Glycine, the residue with no side chain, gave this site its character. On the target, a STAS/SEC14 domain-containing protein from Sphingomonadales, glycines in neighbouring helices left a shallow hollow bordered by hydrophobic side chains. The structures and binding outcomes described here were all predicted by computation, and none was measured.

Target sequence: MFHVDYDRFDNRLTIKVAGFWTADDVVALATEVGSKARQASAIRDDFNVVVESFDFPVQANDVADLLANIMRGGMTFTSGRTAVVVGSQLNRAQAERTLVHPRVRVFMTMEEALLWLDAPQAPVIPSAG

Starting binder sequence: DSKKMAFVRIVLRALRQAIKATKKALRKAEEELEEAEEEGEDEEEIEDLKDLVKALKESLKKLRKARRKFIKDYLGQ

This is the structural model for those sequences.
Amino acid sequence: MFHVDYDRFDNRLTIKVAGFWTADDVVALATEVGSKARQASAIRDDFNVVVESFDFPVQANDVADLLANIMRGGMTFTSGRTAVVVGSQLNRAQAERTLVHPRVRVFMTMEEALLWLDAPQAPVIPSAG
Amino acid sequence: DSKKMAFVRIVLRALRQAIKATKKALRKAEEELEEAEEEGEDEEEIEDLKDLVKALKESLKKLRKARRKFIKDYLGQ
């Protein structure tokens, strides 16, 4: 099961995922994310993403690898950040191993995730000249 | 548009790679099953290998279906 929604007021795409998945589920998510992220990008190309995965158990390796590629593909629609919120340390381990991207972080709580997404990005600090 | 097509290329490449890996795993599992049957391994090991072969065949079928569905549902719009 999944749900994808873009909130233009918060400029945030929310992705909720649950249950054990097969490749069919991953492709259905890819279609929905691809459509919604494209629509969001047309409004603002810096939208943030939150993935709510509290009921998303550790997936088979092939599903996890496909999801990682979907995430990388989805990140091309936005310059924003993606927060992935997991329900257990085991899920955190799989997410941190597979969802590797400079603008993606994994959290154990929604509160920490939203604080990170709402914080201004730290500027790149130039070397003292 | 170019963002849609970039996303499509990434997804299709991922599916192609998953299909290739699953076909390789299936061939290996089939070889292990054949060897176990020829060597007379116990029935539990042979049954586990049969279950693995069946699972890999189902996974391959589902990956191919998923690729067709992605093409139909996302590219066909």

The 77-residue minibinder met the site with two helices. From the first, Phe7 lay over target Gly34, Gly73 and Gly74, with binder Ile10, Val11, Ala14 and Leu15 continuing the hydrophobic stripe. The second contributed Leu63, Ala66, Phe70 and Tyr74. Each mutant was made from, and compared with, the best design so far, called the template.

## Mutant 1

The pair p.Ala14Val and p.Lys62Asn was predicted to be severely damaging. In the template, binder Ala14 rested against target Asn69, while binder Lys62 only grazed target Asp24. The mutant could not be placed reliably on the target, and this comparison could not divide the blame between the swaps.

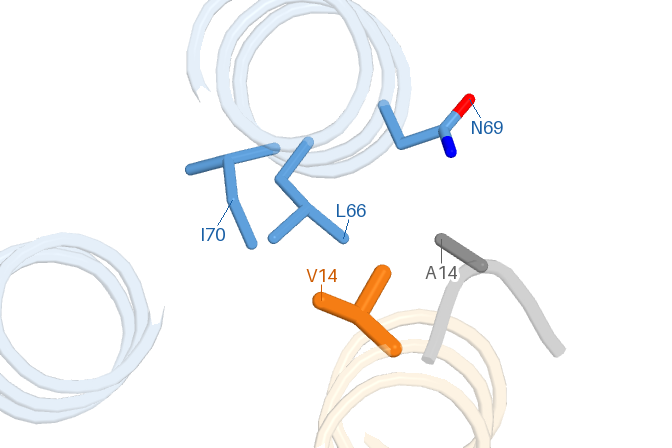
The p.Ala14Val swap, with the old side chain gray, the new one orange, and target Leu66, Asn69 and Ile70 blue. Dashes in these pictures mark polar contacts in a single prediction; the discussion ignores those that don't recur across predictions.

## Mutant 2

With p.Ala66Leu, predicted affinity was far lower. The alanine, on the binder's second helix, had fitted its methyl group against target Ala23 and Val27. No dependable complex emerged with leucine, probably because the helices approached too closely here to admit a larger side chain.

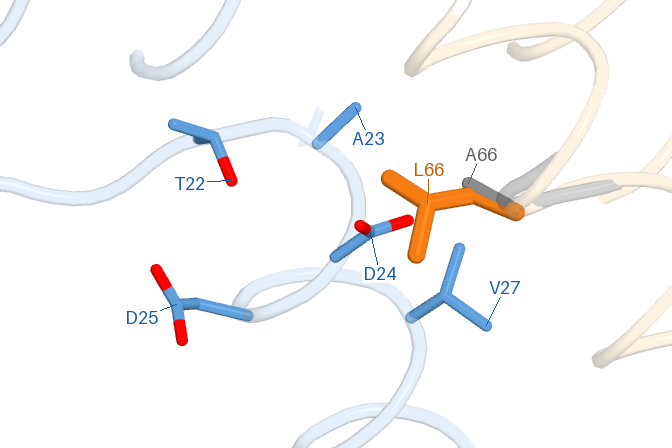
The p.Ala66Leu swap, overlaid on the template's pose near target Ala23, Asp24 and Val27.

## Mutant 3

Combining p.Val11Leu with p.Ala14Met brought a large predicted loss. Binder Val11 had contacted target Ile70, and binder Ala14 the adjacent target Asn69. Both swaps kept the first helix hydrophobic but added bulk, so crowding at either position might explain why the binding geometry became uncertain.

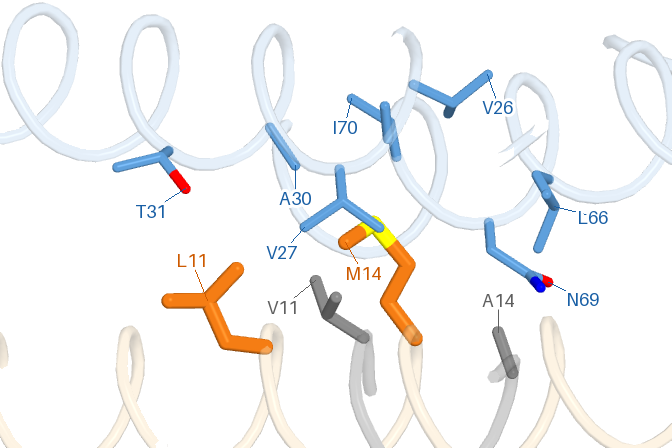
The p.Val11Leu and p.Ala14Met swaps, with target Val27, Ala30, Leu66, Asn69 and Ile70.

## Mutant 4

Together, p.Phe7Met and p.Ile10Asn were expected to hurt badly. Binder Phe7 had covered the target's glycines along with its Ala30 and Phe77, and binder Ile10 had leaned on target Gly73. The mutant had no convincing placement. Losing a flat ring and adding a polar amide could each have spoiled the cover over this hollow.

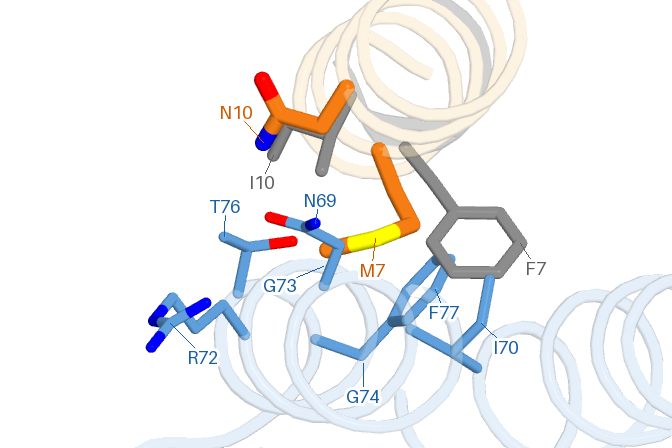
The p.Phe7Met and p.Ile10Asn swaps, overlaid on the template's pose beside target Gly73, Gly74 and Phe77.

## Mutant 5

On its own, p.Lys62Asn gave a large predicted loss. Binder Lys62 had scarcely reached target Asp24, so the contacts did not explain why the modelled complex became unreliable. Asparagine is a poor helix former and may have unsettled the second helix. Since this swap could account for mutant 1, the effect of valine at binder position 14 remained unknown.

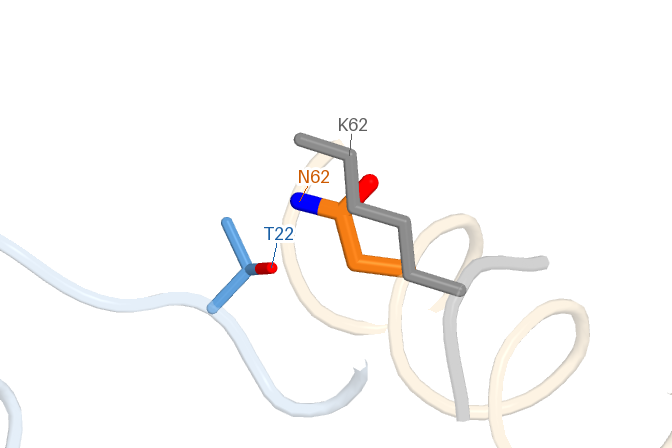
The p.Lys62Asn swap, shown with target Thr22.

## Mutant 6

Predicted affinity was much lower with p.Lys3Phe and p.Ala14Met. Binder Lys3, early in the first helix, had hydrogen-bonded to target Ser41 and lain against target Phe77. A phenylalanine side chain could not supply that bond, and methionine again added bulk opposite target Asn69. Either might have caused the loss, but no trustworthy structure was available to decide.

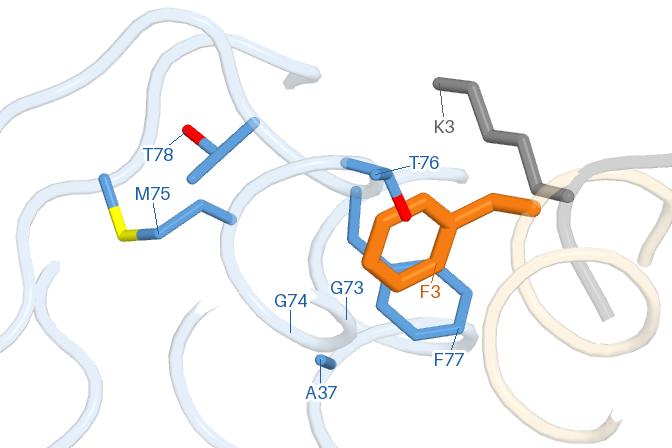
The p.Lys3Phe swap, overlaid on the template's pose near target Ala37, Thr76 and Phe77.

## Mutant 7

The swaps p.Leu15Phe and p.Lys65Arg were predicted to be advantageous, and both entered the template. Binder Phe15 touched target Val27 and Leu66, as leucine had. On the second helix, Lys65 had brushed target Asp24, whereas Arg65 found no lasting partner. Target Val27 also gained a contact with binder Lys69 and lost one with binder Ala66. These shifts did not reveal which swap helped.

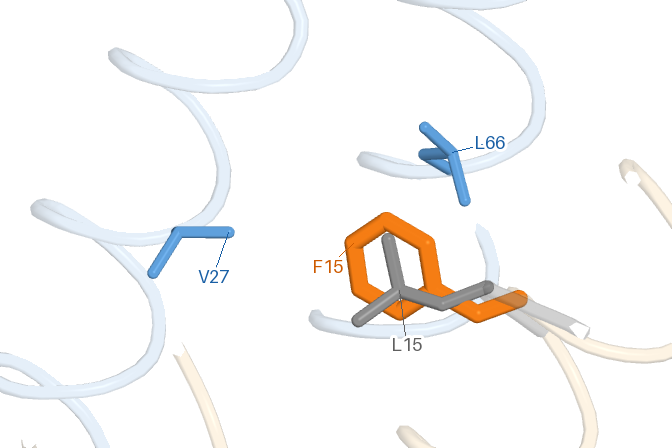
The p.Leu15Phe swap, with target Val27 and Leu66.

## Mutant 8

A predicted loss followed p.Asp1Asn and p.Tyr74Phe. At the binder's N-terminus, the salt bridge from Asp1 to target Arg38 became a hydrogen bond from neutral asparagine. Binder Phe74 still lay on target Thr31 and Gly34 but lacked the hydroxyl that had bonded to the Gly34 backbone. Each swap gave up some polar chemistry, and either could have mattered.

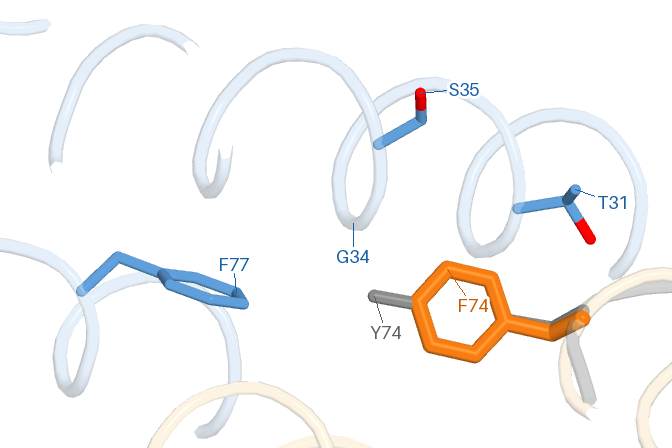
The p.Tyr74Phe swap, with target Thr31, Gly34, Ser35 and Phe77.

## Mutant 9

Introducing p.Phe15Tyr and p.Leu63Phe lowered predicted affinity. Binder Tyr15 retained target Val27 and Leu66 as partners and added a hydrogen bond to the backbone of target Ala23. Binder Leu63 had only skimmed target Leu66, whereas Phe63 pressed against it and against target Ala23 and Asp62. Binder Val11 also regained contact with target Ile70. The added contacts did not explain the loss, although burying polar groups may have carried a cost.

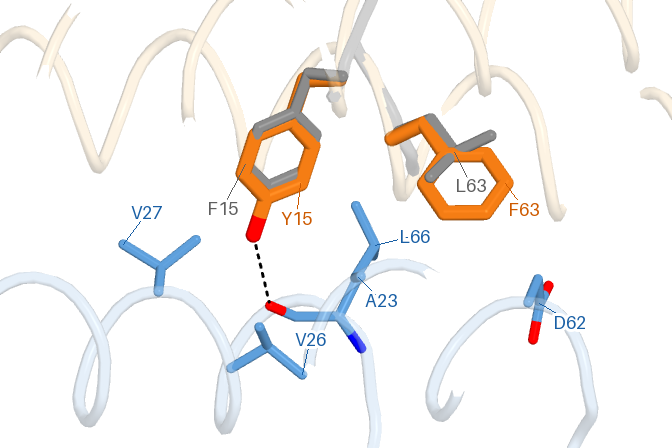
The p.Phe15Tyr and p.Leu63Phe swaps, with target Ala23, Val27, Asp62 and Leu66.

## Mutant 10

The single swap p.Phe70Tyr was expected to hurt. On the binder's second helix, Phe70 had reached target Val27 and Ala30, but tyrosine kept only Val27. Binder Phe7 also lost target Gly73 and Gly74, and binder Lys3 lost target Phe77, although binder Gln17 gained a hydrogen bond to target Asn69. Accommodating a hydroxyl at this nonpolar patch seemed to shift the binder away from the hollow.

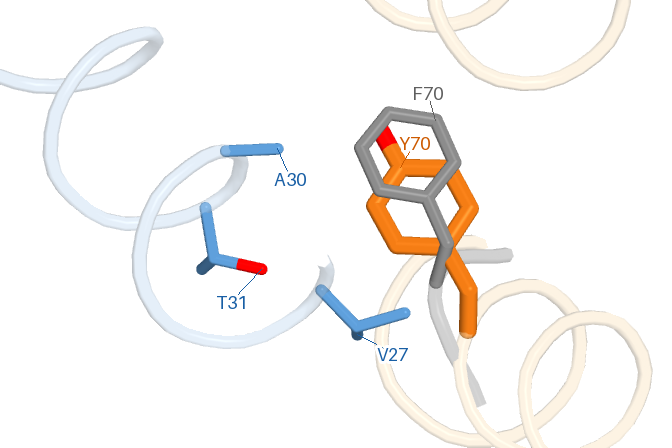
The p.Phe70Tyr swap, with target Val27, Ala30 and Thr31.

## Mutant 11

The combination of p.Lys3Leu and p.Ala14Tyr was predicted to be highly damaging. Leucine could not reproduce the hydrogen bond from binder Lys3 to target Ser41, and tyrosine put a large ring where binder Ala14 had met target Asn69. Both were plausible causes, and the mutant's position on the target was left unresolved.

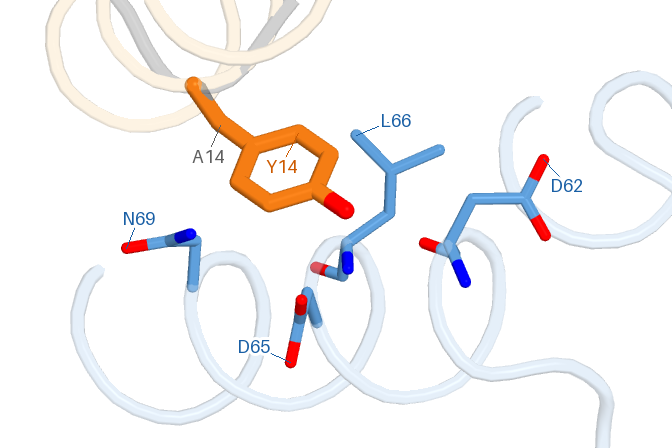
The p.Ala14Tyr swap, overlaid on the template's pose near target Asp65, Leu66 and Asn69.

## Mutant 12

With p.Val8Ala and p.Lys62Ile, predicted affinity was higher, and both swaps were carried forward. Neither residue at position 8 of the first helix consistently touched the target. Binder Ile62, however, settled against target Ala23, where lysine had held no stable contact. Binder Ala66 regained target Val27, while binder Tyr74 lost its hydrogen bond to target Gly34. The new hydrophobic contact offered a reasonable explanation, but neither swap was tested alone.

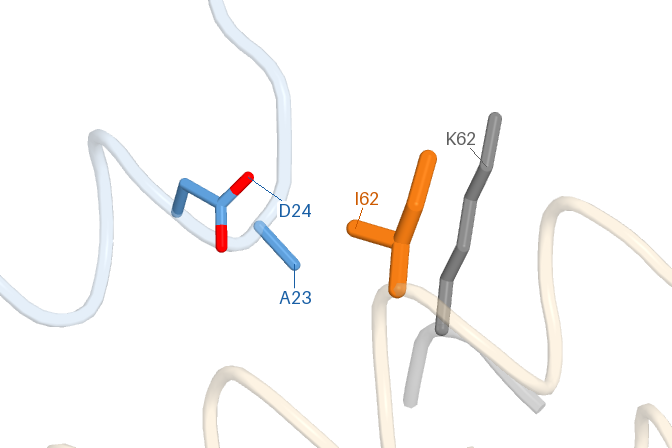
The p.Lys62Ile swap, with target Ala23 and Asp24.

## Mutant 13

Pairing p.Ala14Lys with p.Arg65Asn produced a steep predicted loss. In the current template, binder Arg65 formed a salt bridge with target Asp24, which asparagine could not maintain. Lysine meanwhile replaced the small methyl group facing target Asn69 with a long, charged chain. No credible bound arrangement remained to distinguish these effects.

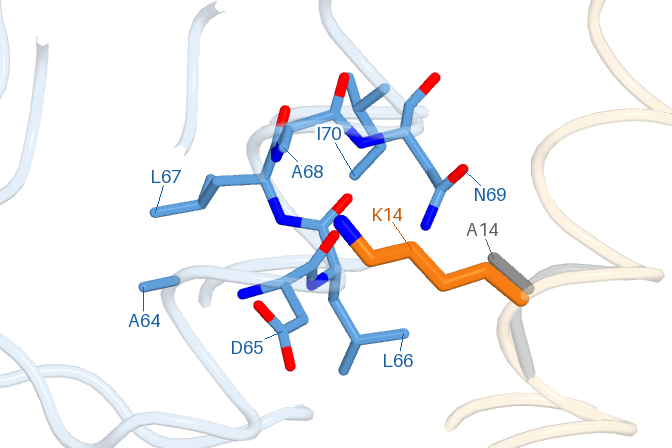
The p.Ala14Lys swap, overlaid on the template's pose beside target Asp65, Leu66, Asn69 and Ile70.

## Mutant 14

The swaps p.Ile10Tyr and p.Phe70Ile were expected to hurt greatly. Binder Ile10 had sat on target Gly73, and binder Phe70 had spanned target Val27 and Ala30. The mutant did not dock convincingly, perhaps because there was too much bulk at the first position, too little reach at the second, or both.

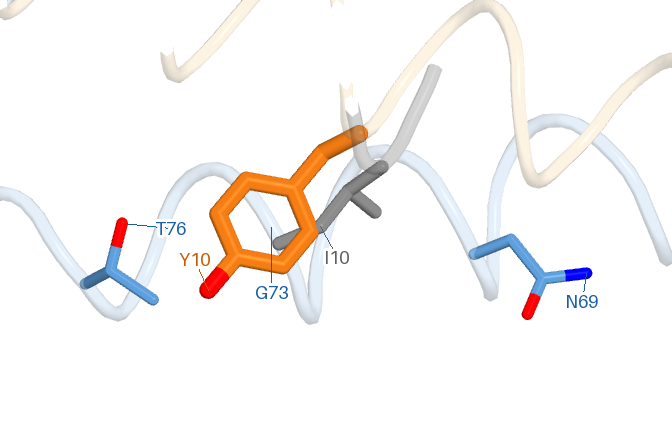
The p.Ile10Tyr swap, with target Asn69, Gly73 and Thr76.

## Mutant 15

By itself, p.Phe7Lys was predicted to be severely damaging. The binder's ring had contacted target Ala30, Gly34, Ile70, Gly73, Gly74 and Phe77, and without it the complex was poorly defined. Glycines let a flat ring lie close to a helix backbone. A flexible, charged lysine was presumably a poor match for this surface in both shape and polarity.

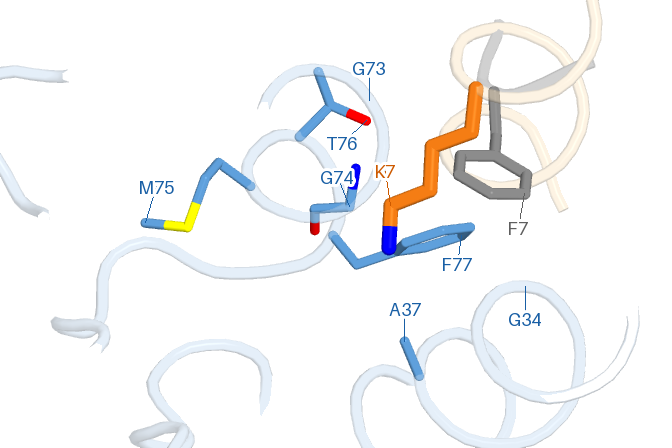
The p.Phe7Lys swap, overlaid on the template's pose at target Gly34, Gly73, Gly74 and Phe77.

## Mutant 16

For p.Lys4Leu with p.Ile10Gln, predicted affinity was lower. Leucine at binder position 4 preserved the contact with target Arg38 while removing a nearby like charge, ordinarily a favorable change. Binder Gln10 still touched target Gly73 but brought a polar amide to the hollow. That made glutamine the likelier cause on chemical grounds, though the pair could not establish it.

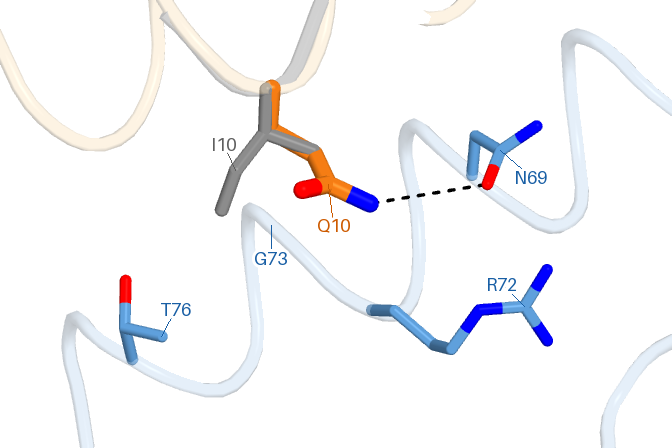
The p.Ile10Gln swap, with target Asn69, Arg72, Gly73 and Thr76.

## Mutant 17

The swap p.Ile10Leu gave a predicted loss. Both isomers contacted target Gly73, so no missing partner accounted for it. Isoleucine branches nearer the backbone and may have fitted this flat stretch of the target more closely, suggesting that hydrophobicity alone was insufficient.

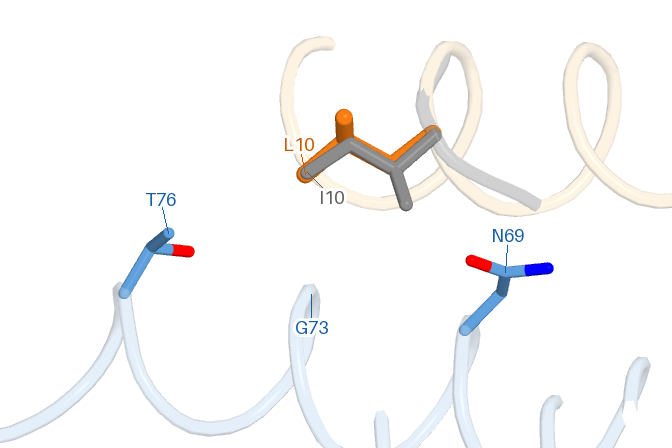
The p.Ile10Leu swap, with target Asn69, Gly73 and Thr76.

## Mutant 18

The swap p.Phe15Leu, which restored the starting residue, brought a predicted gain and was kept. Binder Leu15 met target Val27 and Leu66 just as the ring had. Binder Val11 gained target Ala30 and binder Lys69 left target Val27, so the smaller side chain may have let the first helix settle better. The result hinted that Arg65 had supplied the gain in mutant 7, although the template had changed in between.

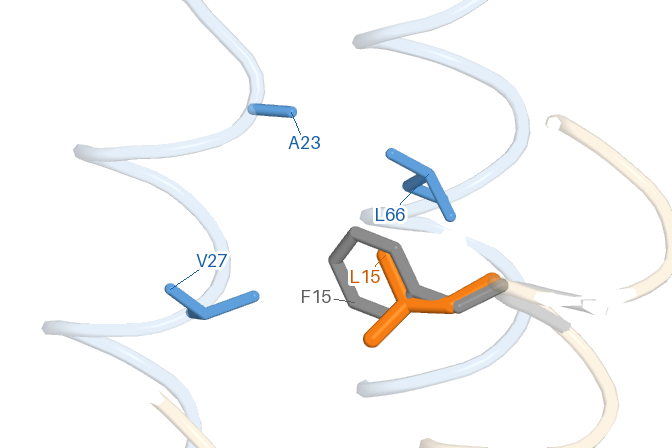
The p.Phe15Leu swap, with target Ala23, Val27 and Leu66.

## The resulting design

Mutant 18 was the best design overall, with predicted binding far better than that of the start and a confidently modelled interface. It differed from the start by p.Val8Ala, p.Lys62Ile and p.Lys65Arg.

Final binder sequence: DSKKMAFARIVLRALRQAIKATKKALRKAEEELEEAEEEGEDEEEIEDLKDLVKALKESLKILRRARRKFIKDYLGQ

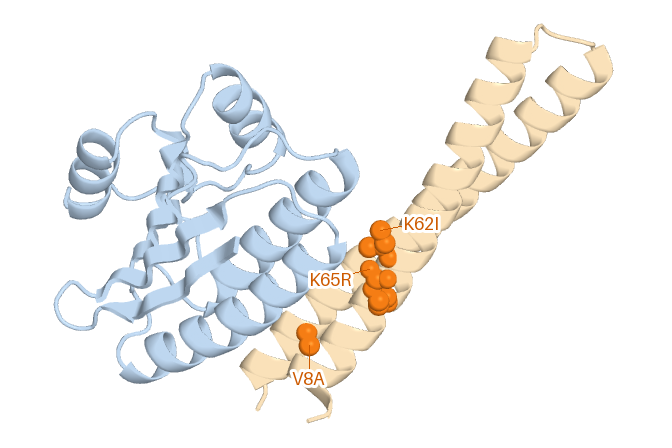
The whole final complex, with the target pale blue, the binder pale orange, and side chains that differ from the start as orange spheres.

## What the target wanted from a binder

The predictions favored a closely fitted hydrophobic face. On the binder's first helix, this meant an aromatic Phe7 over the target's glycines, Ile10 against target Gly73, Val11 against target Ala30 and Ile70, and leucine in preference to a ring at position 15. On the second, it meant a small Ala66 beside target Ala23 and Val27, and a nonpolar Phe70 across target Val27 and Ala30.

Around this core, the favored design paired binder Asp1 with target Arg38, binder Lys3 with target Ser41, and binder Arg65 with target Asp24, while binder Tyr74 covered target Thr31 and Gly34. Support for these residues, and for binder Ala8 and Ile62, came only from paired swaps.

Within the binder, the predictions argued most directly against lysine at position 7, leucine at 10 or 66, asparagine at 62 and tyrosine at 70. Every mutant that enlarged Ala14 also fared far worse, though always alongside another swap, making alanine the prudent choice. Overall, they favored side chains that matched the shallow surface over those that simply added bulk or contacts.